Q: An arginine lies on a strand of the LexA repressor from Acidobacteriota, near a patch of leucines. That site is the target for a nanobody.

The target sequence is: MRLNERQQSIYNKLKEILEKGAPIPTVAELGQMFGITQQAMSKNLKALEKAELIVRDPNKRRSIELVEPPPQAVRIPLLGRIAAGQPLEPVESQRYVEVPANQVPRGQVYALEVQGQSMIEDGILNGDIVIIRRQTMAFNGQTVVAVVNDEATLKRYYHEGDRIRLQPANATLSPIYASPEDAFEIRGVVYALYRRFEEANPSGHATEAEQEATD

The starting binder is: EVQLVESGGGVVQPGGSLRLSCAASGFTVSINNMYWYRQAAGIERELIASIMFWGAIYYVDSVKGRFTISRDNSENTMYLQMNSLRAEDTGLYYCAKLEESPDLREWFRSTRLYWGQGTLVTVSS

Structure prediction before any mutation:
Amino acid sequence: MRLNERQQSIYNKLKEILEKGAPIPTVAELGQMFGITQQAMSKNLKALEKAELIVRDPNKRRSIELVEPPPQAVRIPLLGRIAAGQPLEPVESQRYVEVPANQVPRGQVYALEVQGQSMIEDGILNGDIVIIRRQTMAFNGQTVVAVVNDEATLKRYYHEGDRIRLQPANATLSPIYASPEDAFEIRGVVYALYRRFEEANPSGHATEAEQEATD
Amino acid sequence: EVQLVESGGGVVQPGGSLRLSCAASGFTVSINNMYWYRQAAGIERELIASIMFWGAIYYVDSVKGRFTISRDNSENTMYLQMNSLRAEDTGLYYCAKLEESPDLREWFRSTRLYWGQGTLVTVSS
Repeated sequence: MRLNERQQSIYNKLKEILEKGAPIPTVAELGQMFGITQQAMSKNLKALEKAELIVRDPNKRRSIELVEPPPQAVRIPLLGRIAAGQPLEPVESQRYVEVPANQVPRGQVYALEVQGQSMIEDGILNGDIVIIRRQTMAFNGQTVVAVVNDEATLKRYYHEGDRIRLQPANATLSPIYASPEDAFEIRGVVYALYRRFEEANPSGHATEAEQEATD
Repeated sequence: EVQLVESGGGVVQPGGSLRLSCAASGFTVSINNMYWYRQAAGIERELIASIMFWGAIYYVDSVKGRFTISRDNSENTMYLQMNSLRAEDTGLYYCAKLEESPDLREWFRSTRLYWGQGTLVTVSS
């Protein structure tokens, strides 16, 4: 993608105008700023559109917008699985979850795969991926990954003076309490939940031999 | 770099007092669960006191009323004040915290405590 000096200057001026929130110029106004005709400016703007640096609606005045590059994806390590009442289960292979970089919190971030149905009232289902910011502390009301006496849990955290209450979002379950004599550890705060809603196999791409073999 | 350095051990007569210090670097004491363990000869290390990041304190029955755990955030140091010392209190005293690693996979697999080198307390007549 290569711009001539005039086109680069026009692009840089547009960036300045738009990033400051100033009124979007018309093609004629831009032409005046650069000492060229409206027709000549329109030709330069078409080149910027072709280079995918701007977009505009030809039927609207003052419609020029900058094209923002897509966010770079970041690979978040999928370190293990969590099922309530069991130790955290490490994953031996190097698996990752890709998310846009601008949606990742600062600090060390990892992912866990949820196993089982014990967390359903929090809207967390079997097979969900939870994105976790590594932390050793939490504020009241945050959802945490905690380990109490070697048993993992995904619960809301509340500090109650001399103990911690780990509150389920499930009316059939009792809270878990941690006191100073317990082996208690916060392994992080849940930042995001990712669930993919895959369609049923839309074309039946199981091989024809496999379809015939199944019955 | 995480470091825990115990000091303040020594020889004391029964009924005497000692104050142990656990100077920490590479992390903040006041936002971590911190532990005191002791180890008598031929015995496994035992937890004797802890202070949680929210301030709650635990003592094992054998030291309740005699030992006091505290911390000083300005010095990043945990203390154990030991009063009314007895012969059975003789041993190596360790401070500890949960091990941390900058490597996420190593950290995720770890359940180990990080220990200082220990300070010797001898209670003898």

How should I read the comparisons?

A: Every structure, and every gain, loss or tie in binding, is a computational estimate rather than a measurement. Each step mutates the best design so far, the incumbent, and is judged against it. Numbering runs sequentially along each chain, with no antibody scheme.

Q: Can F108E, in CDR3, be regarded as beneficial for engaging the target?

A: No, it is predicted to be highly detrimental. The binder's F108 rests against target L79, G80, L88, P90, Y110 and L112, and its backbone hydrogen-bonds to that arginine, R187. With glutamate, no reliable pose emerges, probably because burying a charge in this greasy patch is costly.

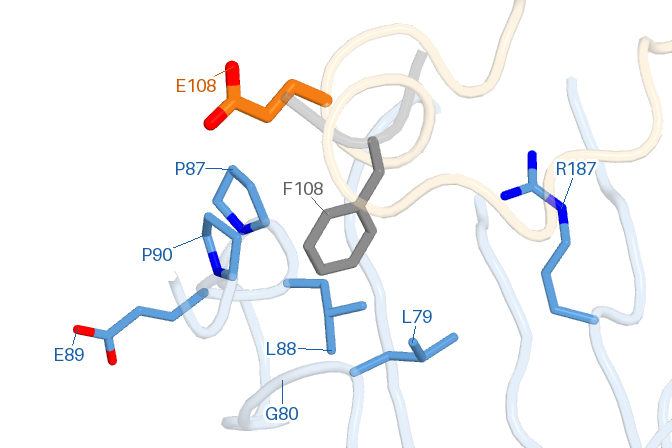
F108E near target L79, L88 and P90, with the old side chain gray, the new one orange and target residues blue. In every panel, a dashed line is a polar contact in that particular model; the text counts only contacts that most of the models share.

Q: Do F53V, W54Q and P102H together raise binding?

A: They don't; they lower predicted binding. In CDR2, F53 touches target M137, Y157 and I186, while W54 meets target H159, I164 and F184. In CDR3, the P102 backbone hydrogen-bonds to target Q108. The variant cannot be placed with confidence. Lost aromatic surface is a plausible cause, but no single mutation can be blamed.

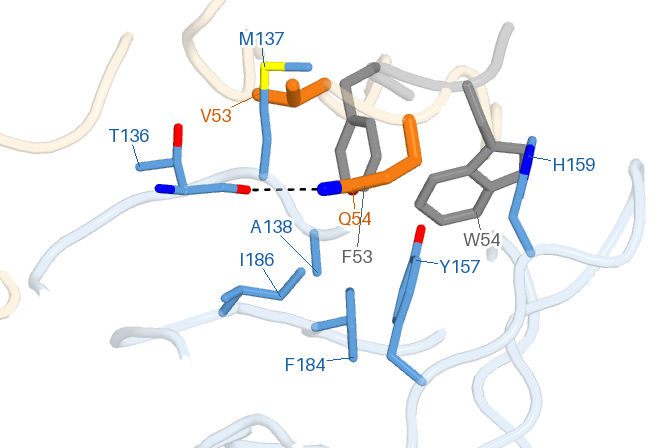
W54Q and F53V with target M137, Y157, H159, F184 and I186.

Q: What verdict would you give W54S alone?

A: Unfavourable; predicted binding goes down. Besides its packing, the binder's W54 hydrogen-bonds to the backbone of target G161. Serine is probably too small to span those contacts, and the pose becomes uncertain.

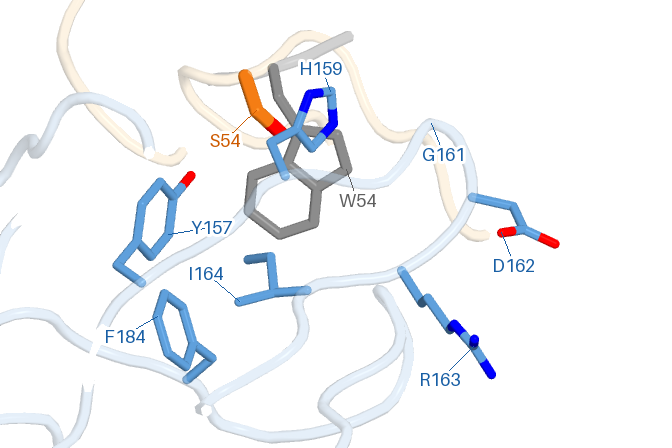
W54S with target H159, G161, I164 and F184.

Q: Is W107D predicted to improve on the incumbent?

A: No, it is a setback. This CDR3 tryptophan lies against target Y110, R134 and R187. Aspartate might seem to suit two arginines, yet it yields no dependable pose, suggesting that a broad ring serves them better than a small opposite charge.

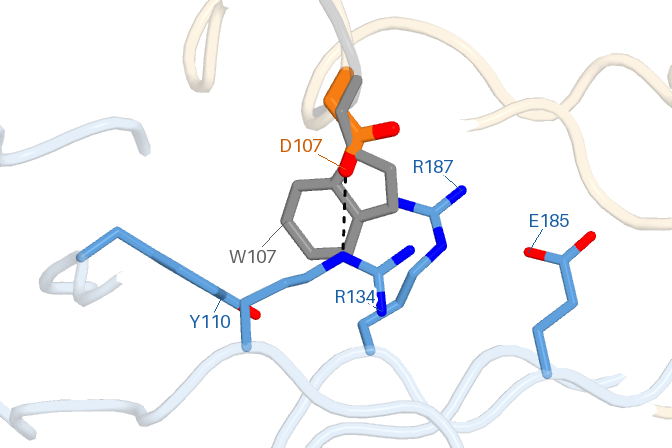
W107D with target Y110, R134 and R187.

Q: Describe the change in predicted affinity from Y58R.

A: Predicted affinity holds about steady, so the incumbent keeps Y58. Tyrosine and arginine at this CDR2 position both lean on target P180 and E181. The positive charge brings no evident benefit, despite the neighbouring glutamate.

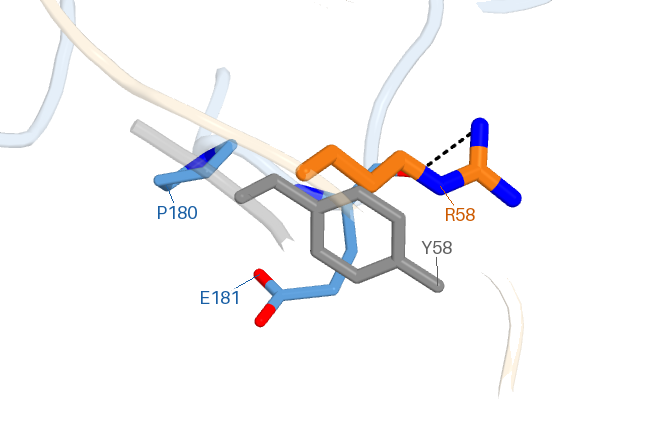
Y58R beside target P180 and E181.

Q: In what direction, if any, would W54L, A56F and S110E move binding?

A: Downward, by prediction, and without a trustworthy pose. The binder loses its W54 ring, gains bulk where A56 meets target D162 and P180, and adds charge at S110, a CDR3 residue with no consistent contact. The result agrees with W54S, though these mutations cannot be separated.

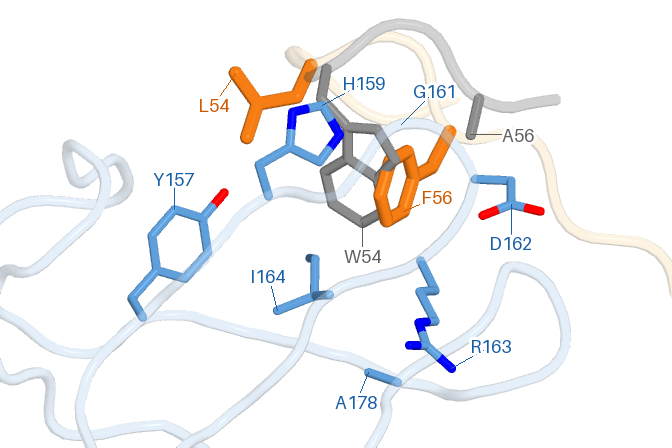
W54L and A56F with target H159, G161, D162 and I164.

Q: Can F53D be considered beneficial?

A: No, it is computed to be detrimental. The binder's ring covers target M137, Y157 and I186, whereas the aspartate variant has no well-defined placement. That largely nonpolar surface probably offers a carboxylate little in exchange for the water it must shed.

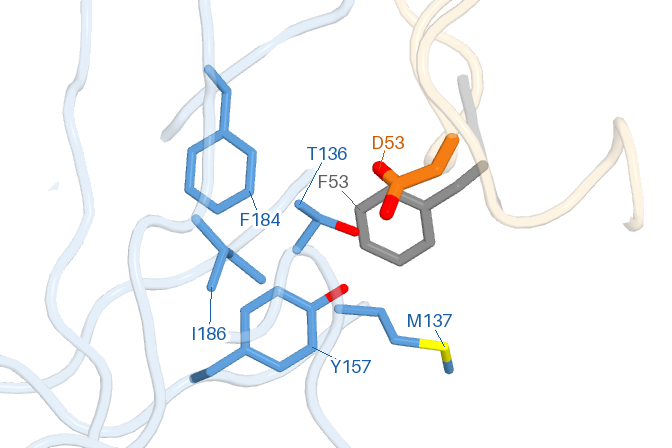
F53D with target M137, Y157 and I186.

Q: Say whether F108L raises binding.

A: It does in the prediction, and this becomes the incumbent. Leucine still meets target L79, L88 and Y110 and packs against R187, while contacts with G80, P90 and L112 drop away. Elsewhere, binder Y35 and W54 gain hydrogen bonds to the target's D182 backbone and H159, respectively, and binder S101 and P102 lose theirs. A smaller hydrophobic side chain may let the nanobody settle differently while still covering the patch.

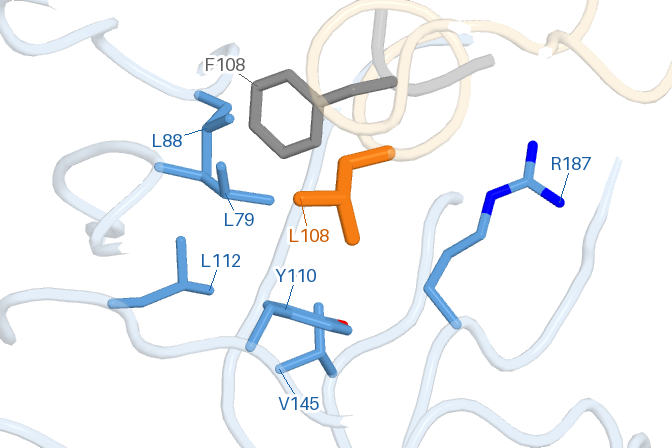
F108L with target L79, L88, Y110 and R187, the old binder laid onto the new pose.

Q: What is the verdict on R105I?

A: Favourable; predicted binding goes up, and it is carried forward with L108. This CDR3 arginine hydrogen-bonds to the target backbone at L78 and L79 and touches L79 and S93. Isoleucine keeps only the L79 packing. The contacts alone don't explain the gain, although a nonpolar side chain may cost less to bury there.

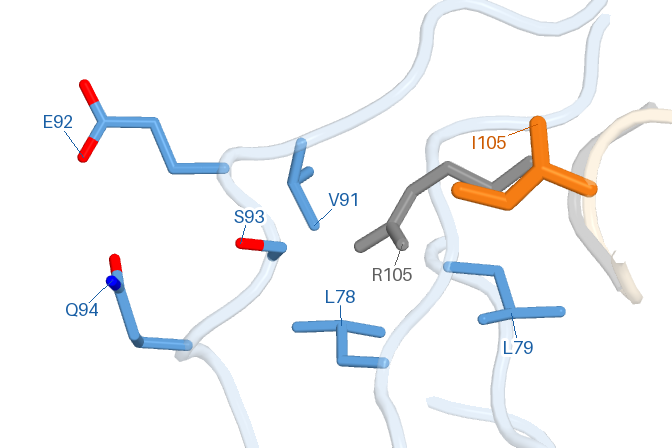
R105I with target L78, L79 and S93.

Q: Is the variant with N32S, L98I and I105L expected to beat the incumbent?

A: Yes, it is a large predicted improvement, and all three mutations are kept. In CDR3, L98 touches only target E185, while I98 also reaches A183 and F184. Binder position 105 trades target L79 for P90. In CDR1, N32 grazes target K20 and E185, and S32 has no lasting contact. The broader packing of I98 may help, but this step doesn't isolate it.

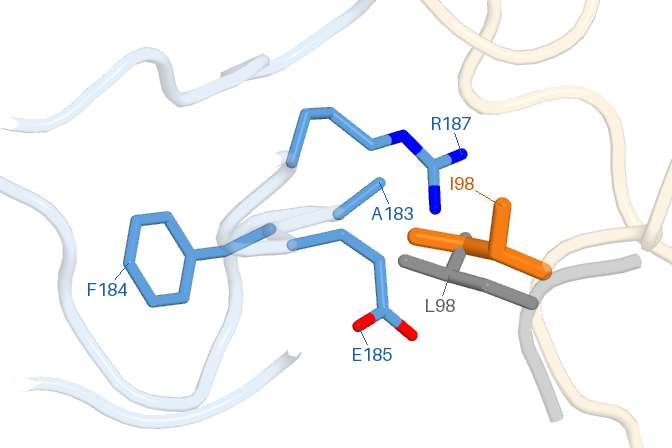
L98I with target A183, F184 and E185.

Q: How does predicted affinity change with T111I?

A: Predicted affinity falls sharply. The binder's T111, in CDR3, nestles against target V147, N149, D150 and A183, hydrogen-bonding to both the backbone and side chain of D150. Isoleucine still packs and keeps the bond from its own backbone, but lacks the hydroxyl that presumably makes the others. Binder Y35 also loses its bond to target D182.

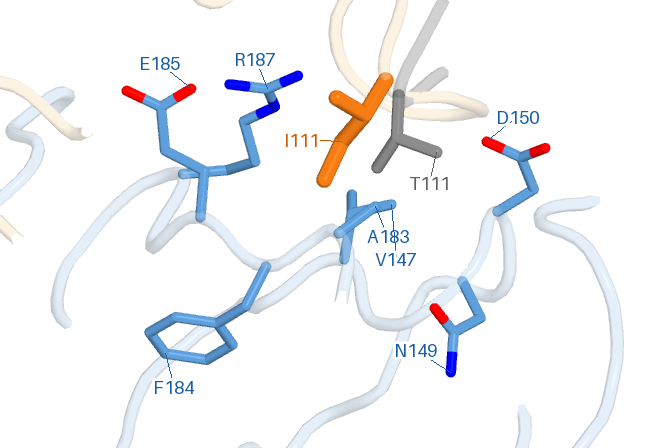
T111I with target V147, N149, D150 and A183.

Q: Which way, if any, would S50L, L105V and L108I move binding?

A: Steeply downward in the prediction, with no credible pose. Binder S50, in CDR2, hydrogen-bonds to the backbone of target P180, which a leucine side chain cannot do. The other mutations put beta-branched residues where binder L105 meets target P90 and binder L108 covers the leucine patch. Either the lost bond or the altered shapes could be responsible.

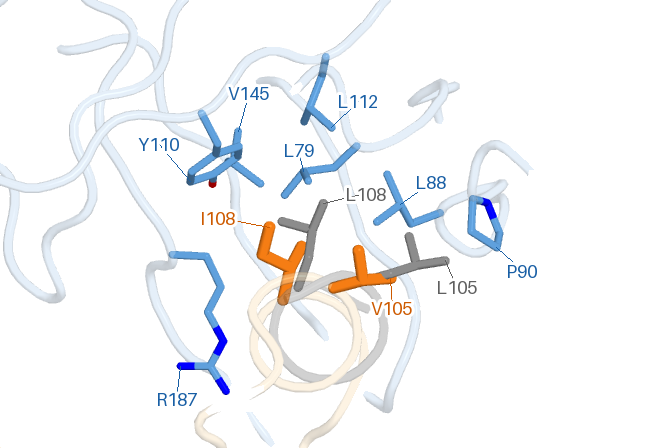
L108I and L105V with target L79, L88, P90 and Y110.

Q: Would N33V count as beneficial for engagement?

A: No, it is predicted to be very detrimental. In CDR1, N33 hydrogen-bonds to the backbone of target F184, which valine merely brushes. Binder W54 regains a bond to target H159, but that apparently cannot make up for losing a polar partner for the strand.

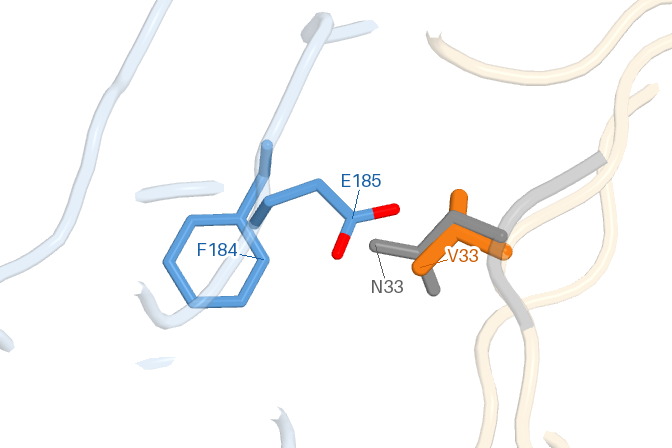
N33V beside target F184 and E185.

Q: Does T111R raise binding?

A: It doesn't; it greatly lowers predicted binding. Threonine's hydrogen bonds to target D150 disappear, and arginine only skims target P87, L88 and D150, forming no salt bridge. As with isoleucine, the likely problem is the missing short hydroxyl-bearing side chain.

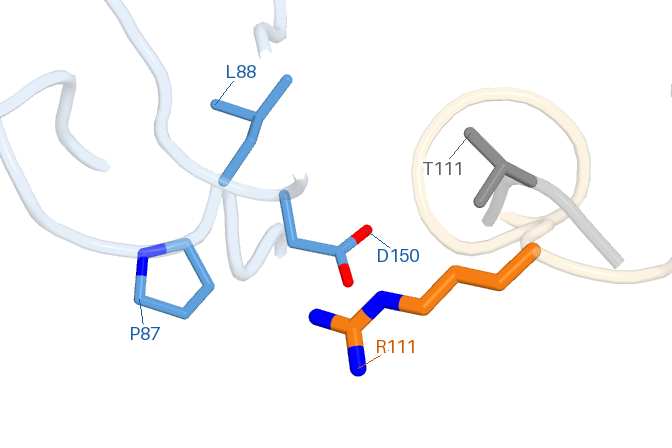
T111R with target P87, L88 and D150, the old binder superimposed on the new pose.

Q: What verdict do I98L, E99Y and R109F receive together?

A: Strongly unfavourable; modelled binding drops a long way. Binder position 98 gives up target A183 and F184, and position 99 loses a faint touch on target R187. Binder R109 has only glancing contacts, whereas F109 lies against target L79, L88, E89 and P90. Meanwhile, binder L105 loses target P90, so the ring may compete with existing packing. Each mutation's share is unresolved.

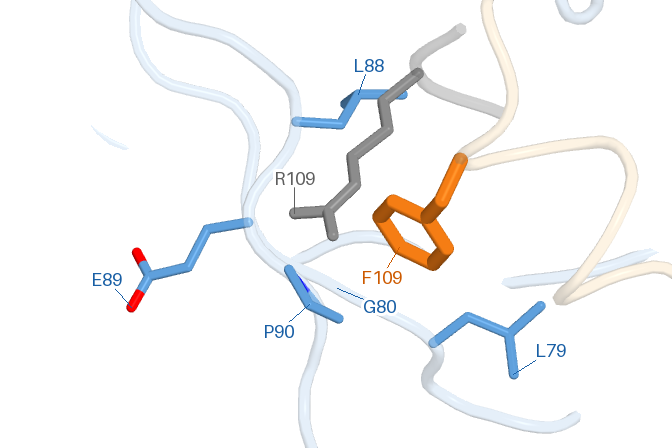
R109F with target L79, L88, E89 and P90, the old binder laid onto the new pose.

Q: Is L108D predicted to be an improvement on the incumbent?

A: No, it is a major setback. Leucine contacts target L79, L88, Y110, L112 and R187 in the incumbent; aspartate reaches only P90. The pose shifts, and binder W107 leaves target Y110 and R134. Together with F108E, this suggests that the patch tolerates negative charge poorly.

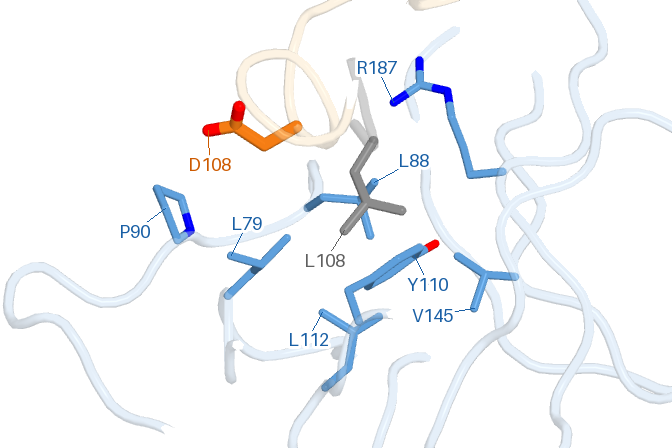
L108D with target L79, L88, P90, Y110 and L112.

Q: Describe what Y58H, L105W and T111M do to predicted affinity.

A: Predicted affinity falls steeply. Binder H58 retains target P180 and E181, and W105 adds target L79 and L88 to its P90 contact. Binder M111 lies along target V147, A183, F184 and E185, but makes no hydrogen bond to D150. That loss fits the other T111 variants, although the accompanying mutations may contribute.

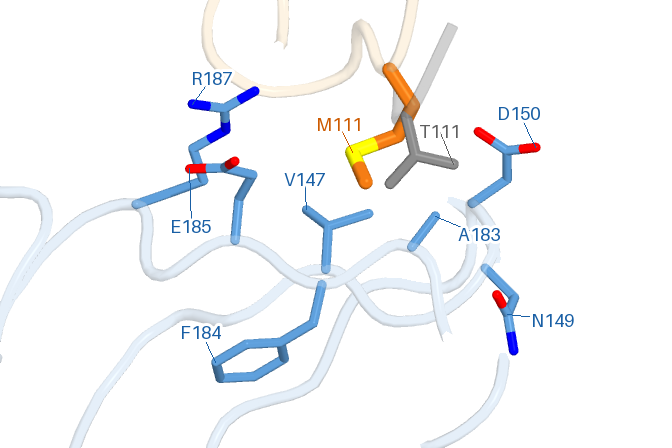
T111M with target V147, D150, A183, F184 and E185.

Q: Which design ranks best overall?

A: The one carrying N32S, L98I, R105L and F108L, which is predicted to bind far better than the start and has a confidently modelled interface.

Its sequence is: EVQLVESGGGVVQPGGSLRLSCAASGFTVSISNMYWYRQAAGIERELIASIMFWGAIYYVDSVKGRFTISRDNSENTMYLQMNSLRAEDTGLYYCAKIEESPDLLEWLRSTRLYWGQGTLVTVSS

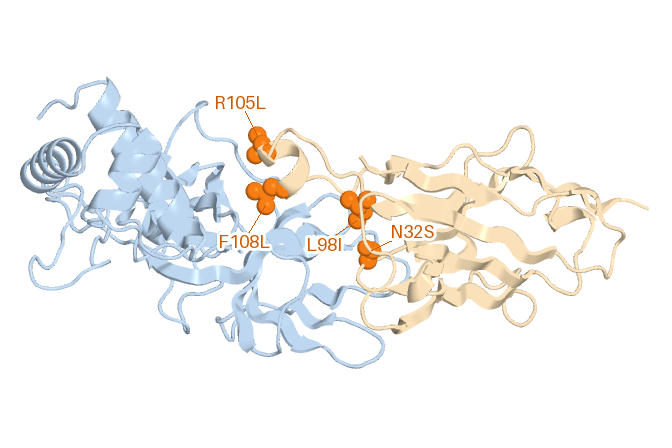
The whole final complex, with the target pale blue, the binder pale orange and side chains that differ from the start as orange spheres.

Q: What does this target want from a binder?

A: The predictions favour hydrophobic packing combined with well-placed hydrogen bonds. In CDR3, they prefer leucine at 108 for the patch around target L79 and L88, and tryptophan at 107 against target R134 and R187. Isoleucine outranks arginine at binder position 105, while L105 and I98 are supported as part of a combination. In CDR2, they favour the aromatic F53 by target M137 and W54 by target H159 and I164; position 58 accepts tyrosine or arginine.

For polar contacts, they favour binder T111 against target D150 and binder N33 against the target's F184 backbone. The best design also bonds to the target backbone through its Y35 and S50, though neither is varied alone. The predictions argue against acidic residues at binder positions 53, 107 and 108, against shrinking W54, and against trading the hydrogen bonds of N33 or T111 for nonpolar surface.